Mutating a nanobody against a DUF465 domain-containing protein

Target sequence: MAELLEENLGAEIERLVAEHRRYSQRLEELMGKPYLSAEEQMEEVRMKKLKLHAKDLISALEHRAAAVA

Starting nanobody (VHH): QVQLVESGGALVQPGGSLRLSCAASGFTVSDSYMRWYRQAPGKEREWVAGMLDDDDFTSYEDSVKGRFTISRDDARNTVYLQMNSLKPEDTAVYYCNVYKGRQYWGQGTQVTVSS

Co-folded model of the target and the binder:
Amino acid sequence: MAELLEENLGAEIERLVAEHRRYSQRLEELMGKPYLSAEEQMEEVRMKKLKLHAKDLISALEHRAAAVA
Amino acid sequence: QVQLVESGGALVQPGGSLRLSCAASGFTVSDSYMRWYRQAPGKEREWVAGMLDDDDFTSYEDSVKGRFTISRDDARNTVYLQMNSLKPEDTAVYYCNVYKGRQYWGQGTQVTVSS
């Protein structure tokens, strides 16, 4: 049971890490532009929120696993 | 192939400081979620700290927050754990960890905090 939970936790965290990387890459592309359209400005806000959410989820998973152990 | 090698563990007095190193090979630490765990005698292995980006994402178990700092050197492909204000409760074998399709662990490095 503990080993299965560790593997599921690892896989979920890796998925979130991949999402966080994707959002960071898109943000970097947007920040590199001299001018952002209205849609790009909205996308920037959305990417920042999704990046923060991914970080929060990773942190929550780590703290939940630590509390159970 | 993925390998993690910890070093820097030692015997130190309470209140002392120590820096652990985790040399990584087979993957790039700068694009990975790197973690430190520790295991005290007779206890389960517990998460200590995690790092995804430089200052964008670092997180710590409550009892080490403010005392321990995770960092990395991308040129050396190495992760560090700076441990300050060490307490006897920090005595454990410390492990570096990454998940790349499965869990990878180093062999561990012993930290002992005792008078």
């Amino acid at each position: 049971m503990a080993e299965l939970l560790e593997e599921n936790l690892g896989a979920e965290i890796e998925r979130l890490v991949a999402e966080h990387r994707r959002y960071s890459q898109r943000l970097e592309e947007l920040m590199g532009k001299p001018y952002l359209s209205a849609e790009e400005q909205m996308e920037e806000v959305r990417m920042k929120k999704l990046k923060l959410h991914a970080k929060d989820l990773i942190s929550a998973l780590e703290h939940r696993a630590a509390a159970v152990a | 192939q993925v390998q993690l090698v910890e070093s820097g563990g030692a015997l130190v007095q309470p209140g002392g400081s120590l820096r652990l190193s985790c040399a990584a090979s087979g993957f790039t630490v700068s694009d990975s979620y790197m973690r430190w765990y520790r295991q005290a005698p007779g206890k389960e292995r517990e998460w200590v700290a995690g790092m995804l980006d430089d200052d964008d994402f670092t997180s710590y178990e409550d009892s080490v927050k403010g005392r321990f700092t995770i960092s990395r050197d991308d040129a050396r492909n190495t992760v560090y754990l700076q441990m300050n204000s060490l307490k006897p409760e920090d005595t454990a074998v410390y492990y570096c960890n990454v998940y790349k399709g499965r869990q990878y662990w180093g062999q561990g490095t012993q930290v002992t905090v005792s008078s």

The site is a helical surface of the target. Hydrophobic I13, V17 and I58 lie among acidic E6, E7, E14 and E62 and basic R21, K51 and K55. At the start, binder Y33 and L52 cover the hydrophobic patch, while CDR3 runs along target residues 6 to 14. Numbering is sequential along each chain and follows no antibody scheme. Nothing here has been tested experimentally: all structures and effects on binding are model predictions.

Round 1 tries Y33W in CDR1, which is expected to weaken the complex. The tyrosine rests against target I13, V17 and I58 and hydrogen-bonds to E62, whereas the tryptophan variant has no reliable pose. The larger ring may fit poorly in this setting, and the starting design remains the running best.

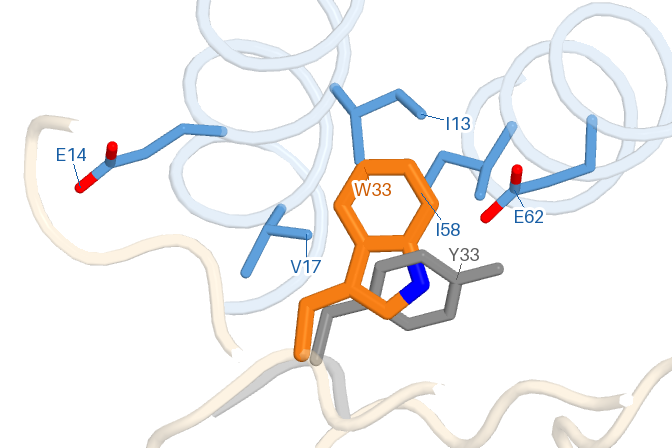
Y33W overlaid on the earlier pose near target I13, V17, I58 and E62, with the old side chain gray, the new one orange and target residues blue. The close-ups each come from a single predicted structure, whose polar contacts are dashed; the description keeps to bonds found in a majority of the models.

Round 2 makes Q103N in CDR3, and computationally this binder compares favorably with the running best. Asparagine keeps the hydrogen bond to the target E6 backbone, lies against E7 and bonds to it through its own backbone. Binder R45 gains a salt bridge with target E6, binder Y99 reaches E7, and binder K100 no longer sits near the like-charged target R21. The shorter amide probably lets the loop settle closer. Q103N is carried forward.

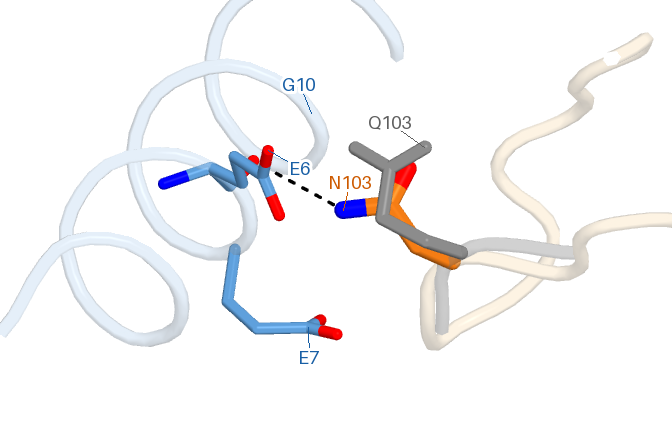
Q103N beside target E6, E7 and G10.

Round 3 combines D55L and S59P in CDR2 with G101E in CDR3. Relative to the running best, the predicted association is essentially unaltered. The binder gives up a salt bridge to target K55 and hydrogen bonds to target S59 and E14, so these contacts may be dispensable, though the mutations could offset each other. None is kept.

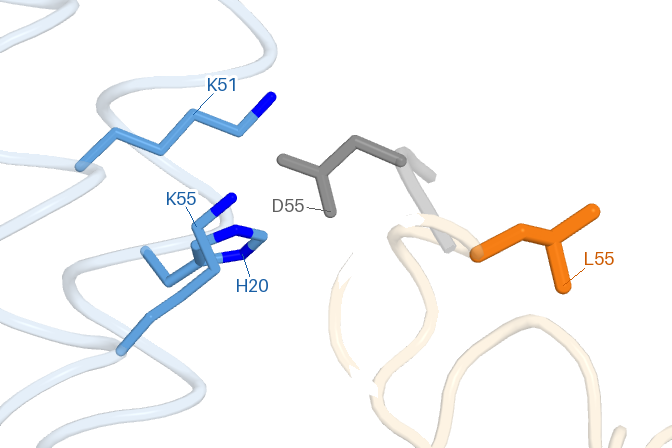
D55L with target H20, K51 and K55.

Round 4 brings Y33F, Y99E and G101D. By the model's reckoning this is a far weaker binder, and no pose can be trusted. Phenylalanine lacks the hydroxyl that bonds to target E62, and CDR3 trades a packing ring for two carboxylates near target E7 and E14. Either change could be costly.

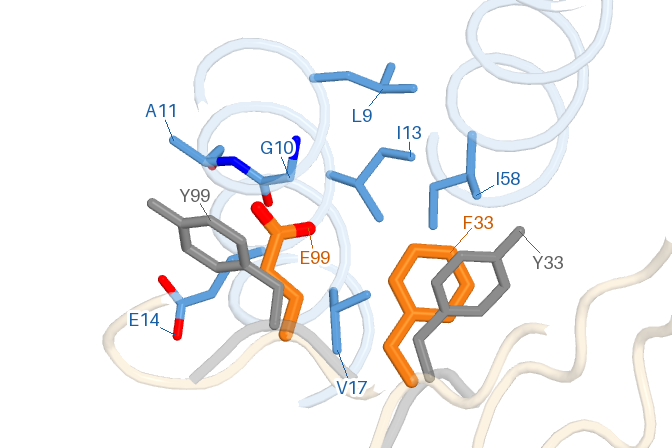
Y33F and Y99E overlaid on the earlier pose near target G10, I13, E14 and I58.

Round 5 tests K100R in CDR3, and the predicted affinity about equals that of the running best. Both basic side chains only graze target E14, which suggests that the swap has little to act on. Lysine stays.

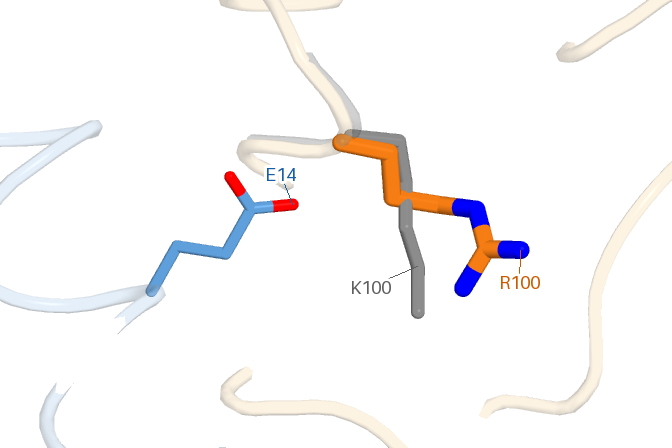
K100R beside target E14.

Round 6 tries Y33R, F57T and R102K, together expected to weaken the complex greatly. The variant cannot be placed with confidence. It loses the ring over the target's hydrophobic patch and the one against target K55, likelier causes than a conservative swap at binder 102, which hardly meets target E7.

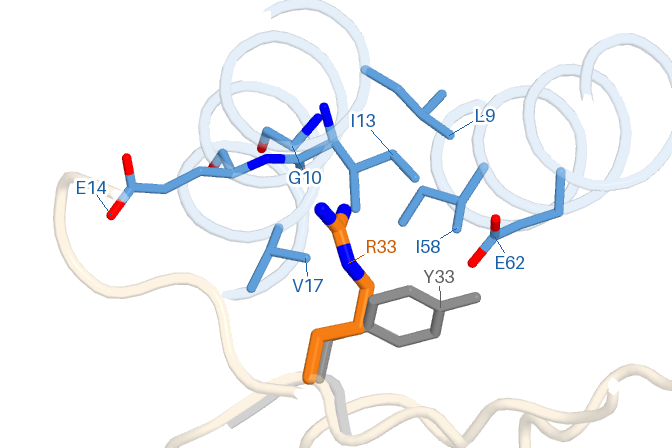
Y33R overlaid on the earlier pose near target I13, V17, I58 and E62.

Round 7 pairs D31E with Y33R in CDR1. Computationally, this binder compares very unfavorably with the running best, and its pose is unresolved. Binder D31 holds target R21 through its backbone, which glutamate could also do. Arginine at 33 would put a charge against target I13, V17 and I58, making it the likelier problem.

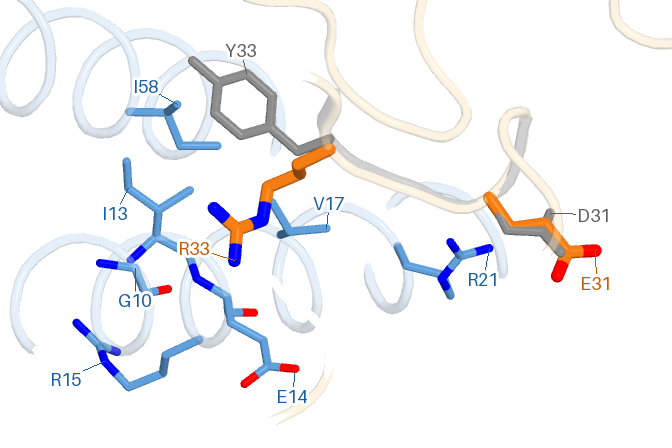
Y33R and D31E overlaid on the earlier pose near target I13, V17, R21 and I58.

Round 8 makes R35H, D55K and Y99G. Relative to the running best, the modelled association is much weaker, with no dependable pose. The mutations remove the partners of two salt bridges, to target E62 and K55, set a lysine opposite K55, and strip the ring from target G10 and A11. Their shares cannot be separated.

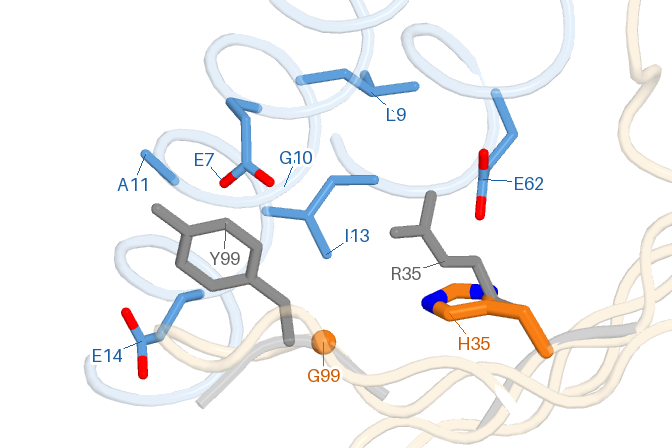
Y99G and R35H overlaid on the earlier pose near target G10, A11, E14 and E62.

Round 9 combines Y33I, F57T and K100S, a far weaker binder by the model's reckoning. No convincing pose emerges. Isoleucine is hydrophobic but offers neither a flat face nor a hydrogen bond for target E62. The ring against target K55 is also gone, so position 33 cannot take all the blame.

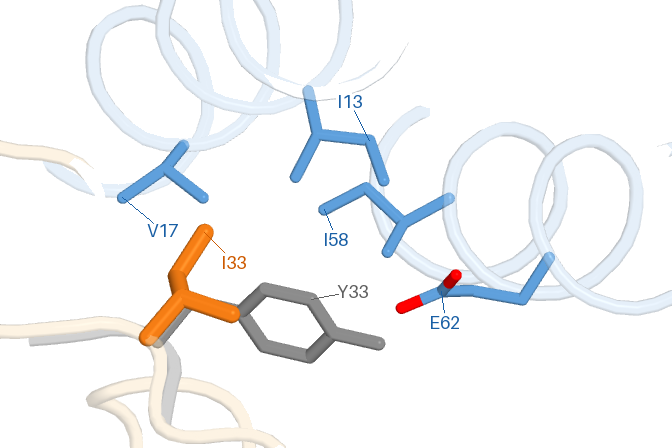
Y33I overlaid on the earlier pose near target I13, V17, I58 and E62.

Round 10 tests L52A in CDR2, whose predicted affinity trails the running best by a wide margin. Leucine fills the space against target V17 and H20, and with alanine the pose becomes uncertain. Because the mutation stands alone, it is good evidence that this nonpolar bulk supports the interface.

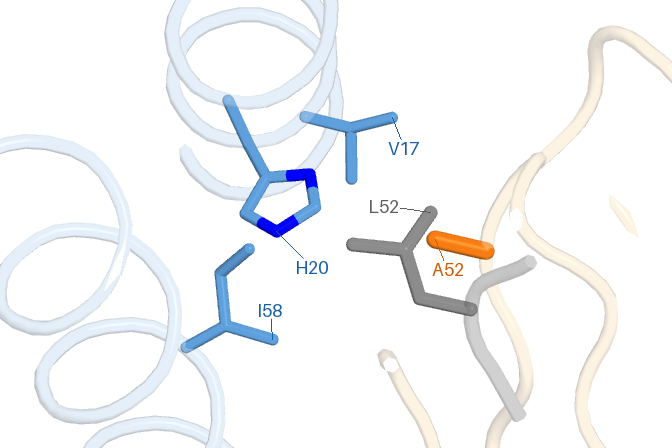
L52A with target V17, H20 and I58.

Round 11 tries S32E in CDR1, which is expected to leave the complex about unchanged. Glutamate could in principle pair with target R21, but like serine it only brushes that residue. The mutation is not adopted here.

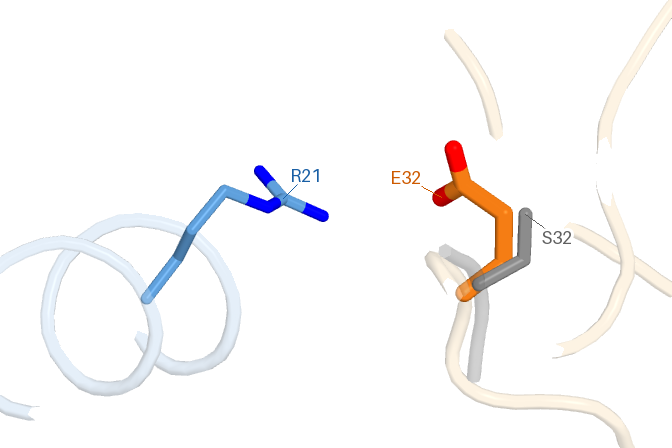
S32E beside target R21.

Round 12 makes D31E alone, and computationally it binds comparably to the running best. The backbone hydrogen bond to target R21 persists, although binder D54 loses its bond to target S24. Aspartate stays, and the result points to Y33R as the main liability in round 7.

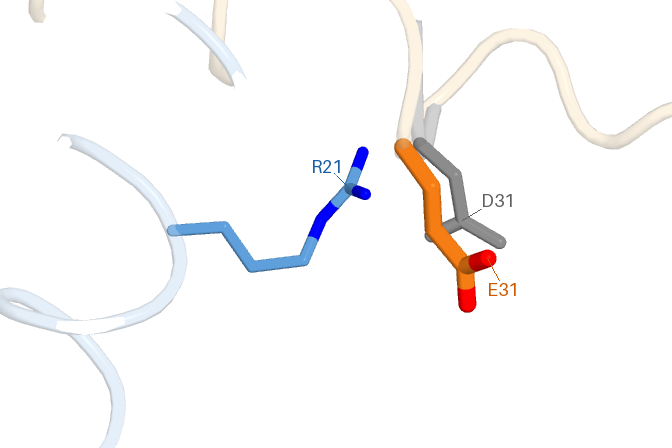
D31E beside target R21.

Round 13 pairs D53N in CDR2 with N103W in CDR3. Relative to the running best, the predicted association weakens sharply and the pose is unreliable. Binder D53 scarcely reaches target H20, whereas N103 is bonded to target E6 and E7. A bulky indole in that close polar spot is the more plausible cause, though it is not isolated.

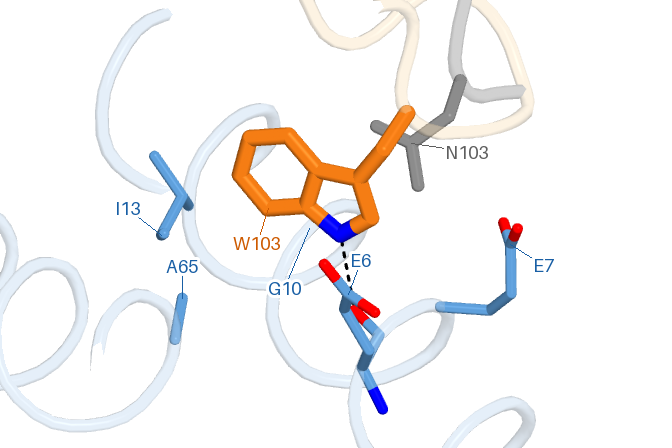
N103W with target E6, E7, G10 and I13.

Round 14 combines S32E, D53G and S59Q, a stronger binder than the running best by the model's reckoning. Glutamine keeps the hydrogen bond to target S59 and adds packing there, while binder 32 and 53 lose their marginal contacts with target R21 and H20. Glycine might let CDR2 relax, but the contacts do not identify the cause. All three are carried forward.

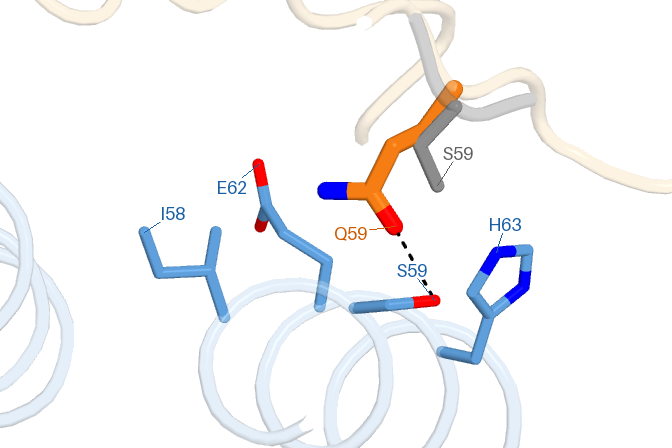
Binder S59Q with target I58, S59, E62 and H63.

Round 15 brings Y33R, D54F and Y99D, and the predicted affinity falls far below that of the running best. There is no credible pose. Charged side chains replace both interface tyrosines, and phenylalanine cannot make the side-chain hydrogen bonds of binder D54 to target H20 and S24. Any of these could contribute.

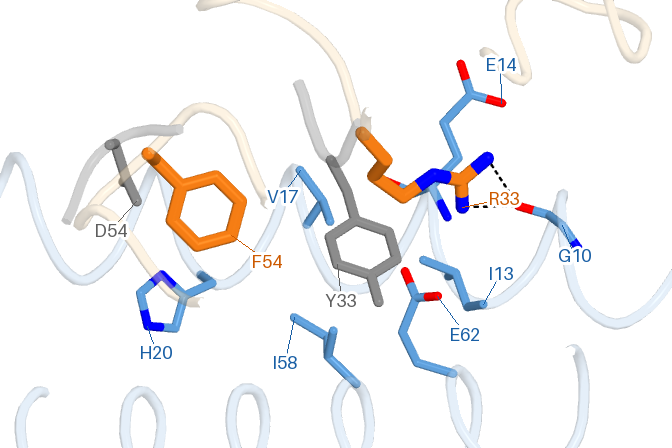
Y33R and D54F overlaid with target I13, V17, H20 and E62.

Round 16 tries R35L with Y99F, expected to weaken the complex severely. The model finds no settled pose. Phenylalanine preserves the ring that lies on target G10 and A11, while leucine cannot form the salt bridge to target E62. That casts suspicion on R35L, without excluding a role for the tyrosine hydroxyl.

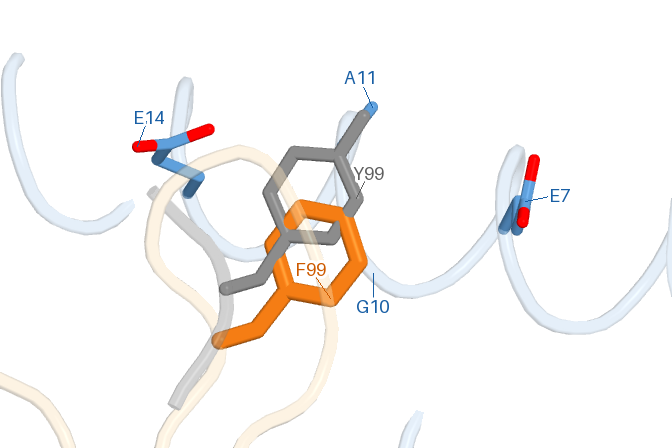
Y99F with target E7, G10, A11 and E14.

Round 17 makes L52Q and F57E in CDR2. Computationally, this binder compares very poorly with the running best and lacks a well-defined pose. Polar side chains replace the nonpolar ones lying against target V17, H20 and K55. Glutamate might have paired with K55, but any such attraction seems insufficient to offset the lost packing.

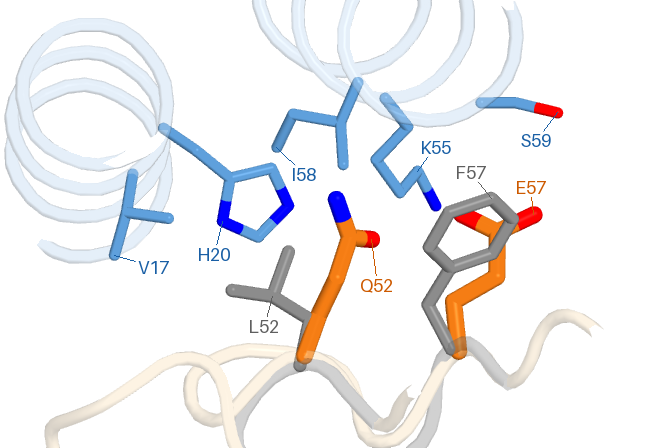
L52Q and F57E overlaid on the earlier pose near target V17, H20, K55 and I58.

Round 18 pairs Y33W with Q59S. Relative to the running best, the modelled association strengthens. Tryptophan covers target I13 and I58 and hydrogen-bonds to E62, but no longer touches V17. The restored serine still bonds to target S59, against which binder F57 now packs, and binder W47 loses a hydrogen bond to target E62. Y33W alone was unfavorable in round 1, so the intervening Q103N, S32E and D53G may help accommodate the ring. Both mutations are carried forward.

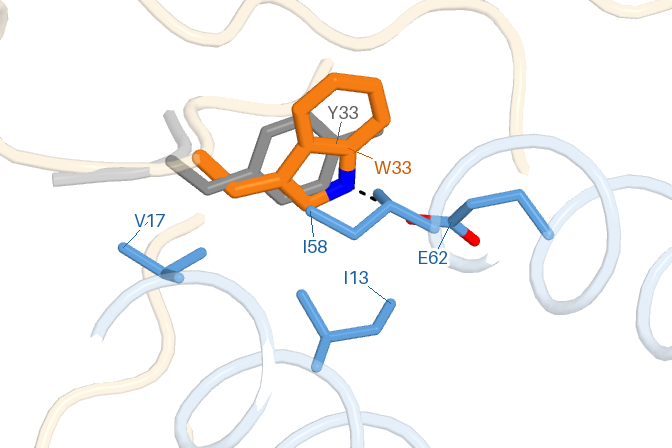
Y33W with target I13, V17, I58 and E62.

Round 19 combines Y99W and R102A in CDR3, a weaker binder than the running best by the model's reckoning. Tryptophan keeps the tyrosine's packing and adds hydrogen bonds to target E14 and the G10 backbone, while alanine gives up a faint contact with target E7. However, binder R45 and N103 lose their polar links to target E6 and E7. The local gain appears to come at the expense of its neighbors, and neither mutation is kept.

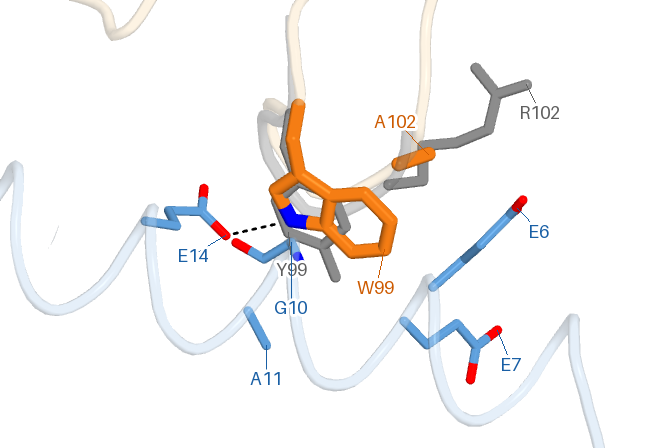
Y99W and R102A with target E6, E7, G10, A11 and E14.

The best design overall comes from round 18 and differs from the start by S32E, Y33W, D53G and Q103N. It is predicted to bind far better than the starting nanobody, with moderate confidence in the interface.

Final sequence: QVQLVESGGALVQPGGSLRLSCAASGFTVSDEWMRWYRQAPGKEREWVAGMLGDDDFTSYEDSVKGRFTISRDDARNTVYLQMNSLKPEDTAVYYCNVYKGRNYWGQGTQVTVSS

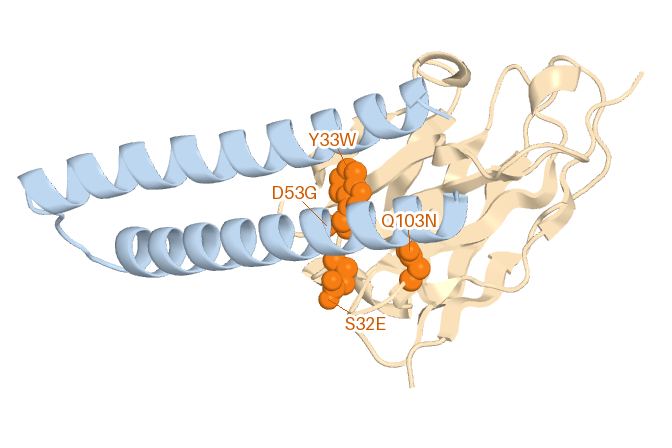
The final complex, with the target pale blue, the binder pale orange and the side chains that differ from the start as orange spheres.

The predictions favor a nonpolar center with polar anchors around it. Binder 33 suits an aromatic that covers target I13 and I58 and donates a hydrogen bond to E62, with the choice of tyrosine or tryptophan depending on the rest of the design. Binder 52 needs leucine-like bulk against target V17 and H20, and 103 favors a short amide beside target E6 and E7, where binder R45 adds a salt bridge. Evidence from combined mutations also supports keeping binder R35 for target E62, F57 against K55, and Y99 over G10 and A11. Binder 31, 32 and 100 tolerate the single swaps tried. The changes to avoid are charge at 33, shrinking 52, acids at 99, and extra CDR3 bulk that sacrifices the links to target E6 and E7.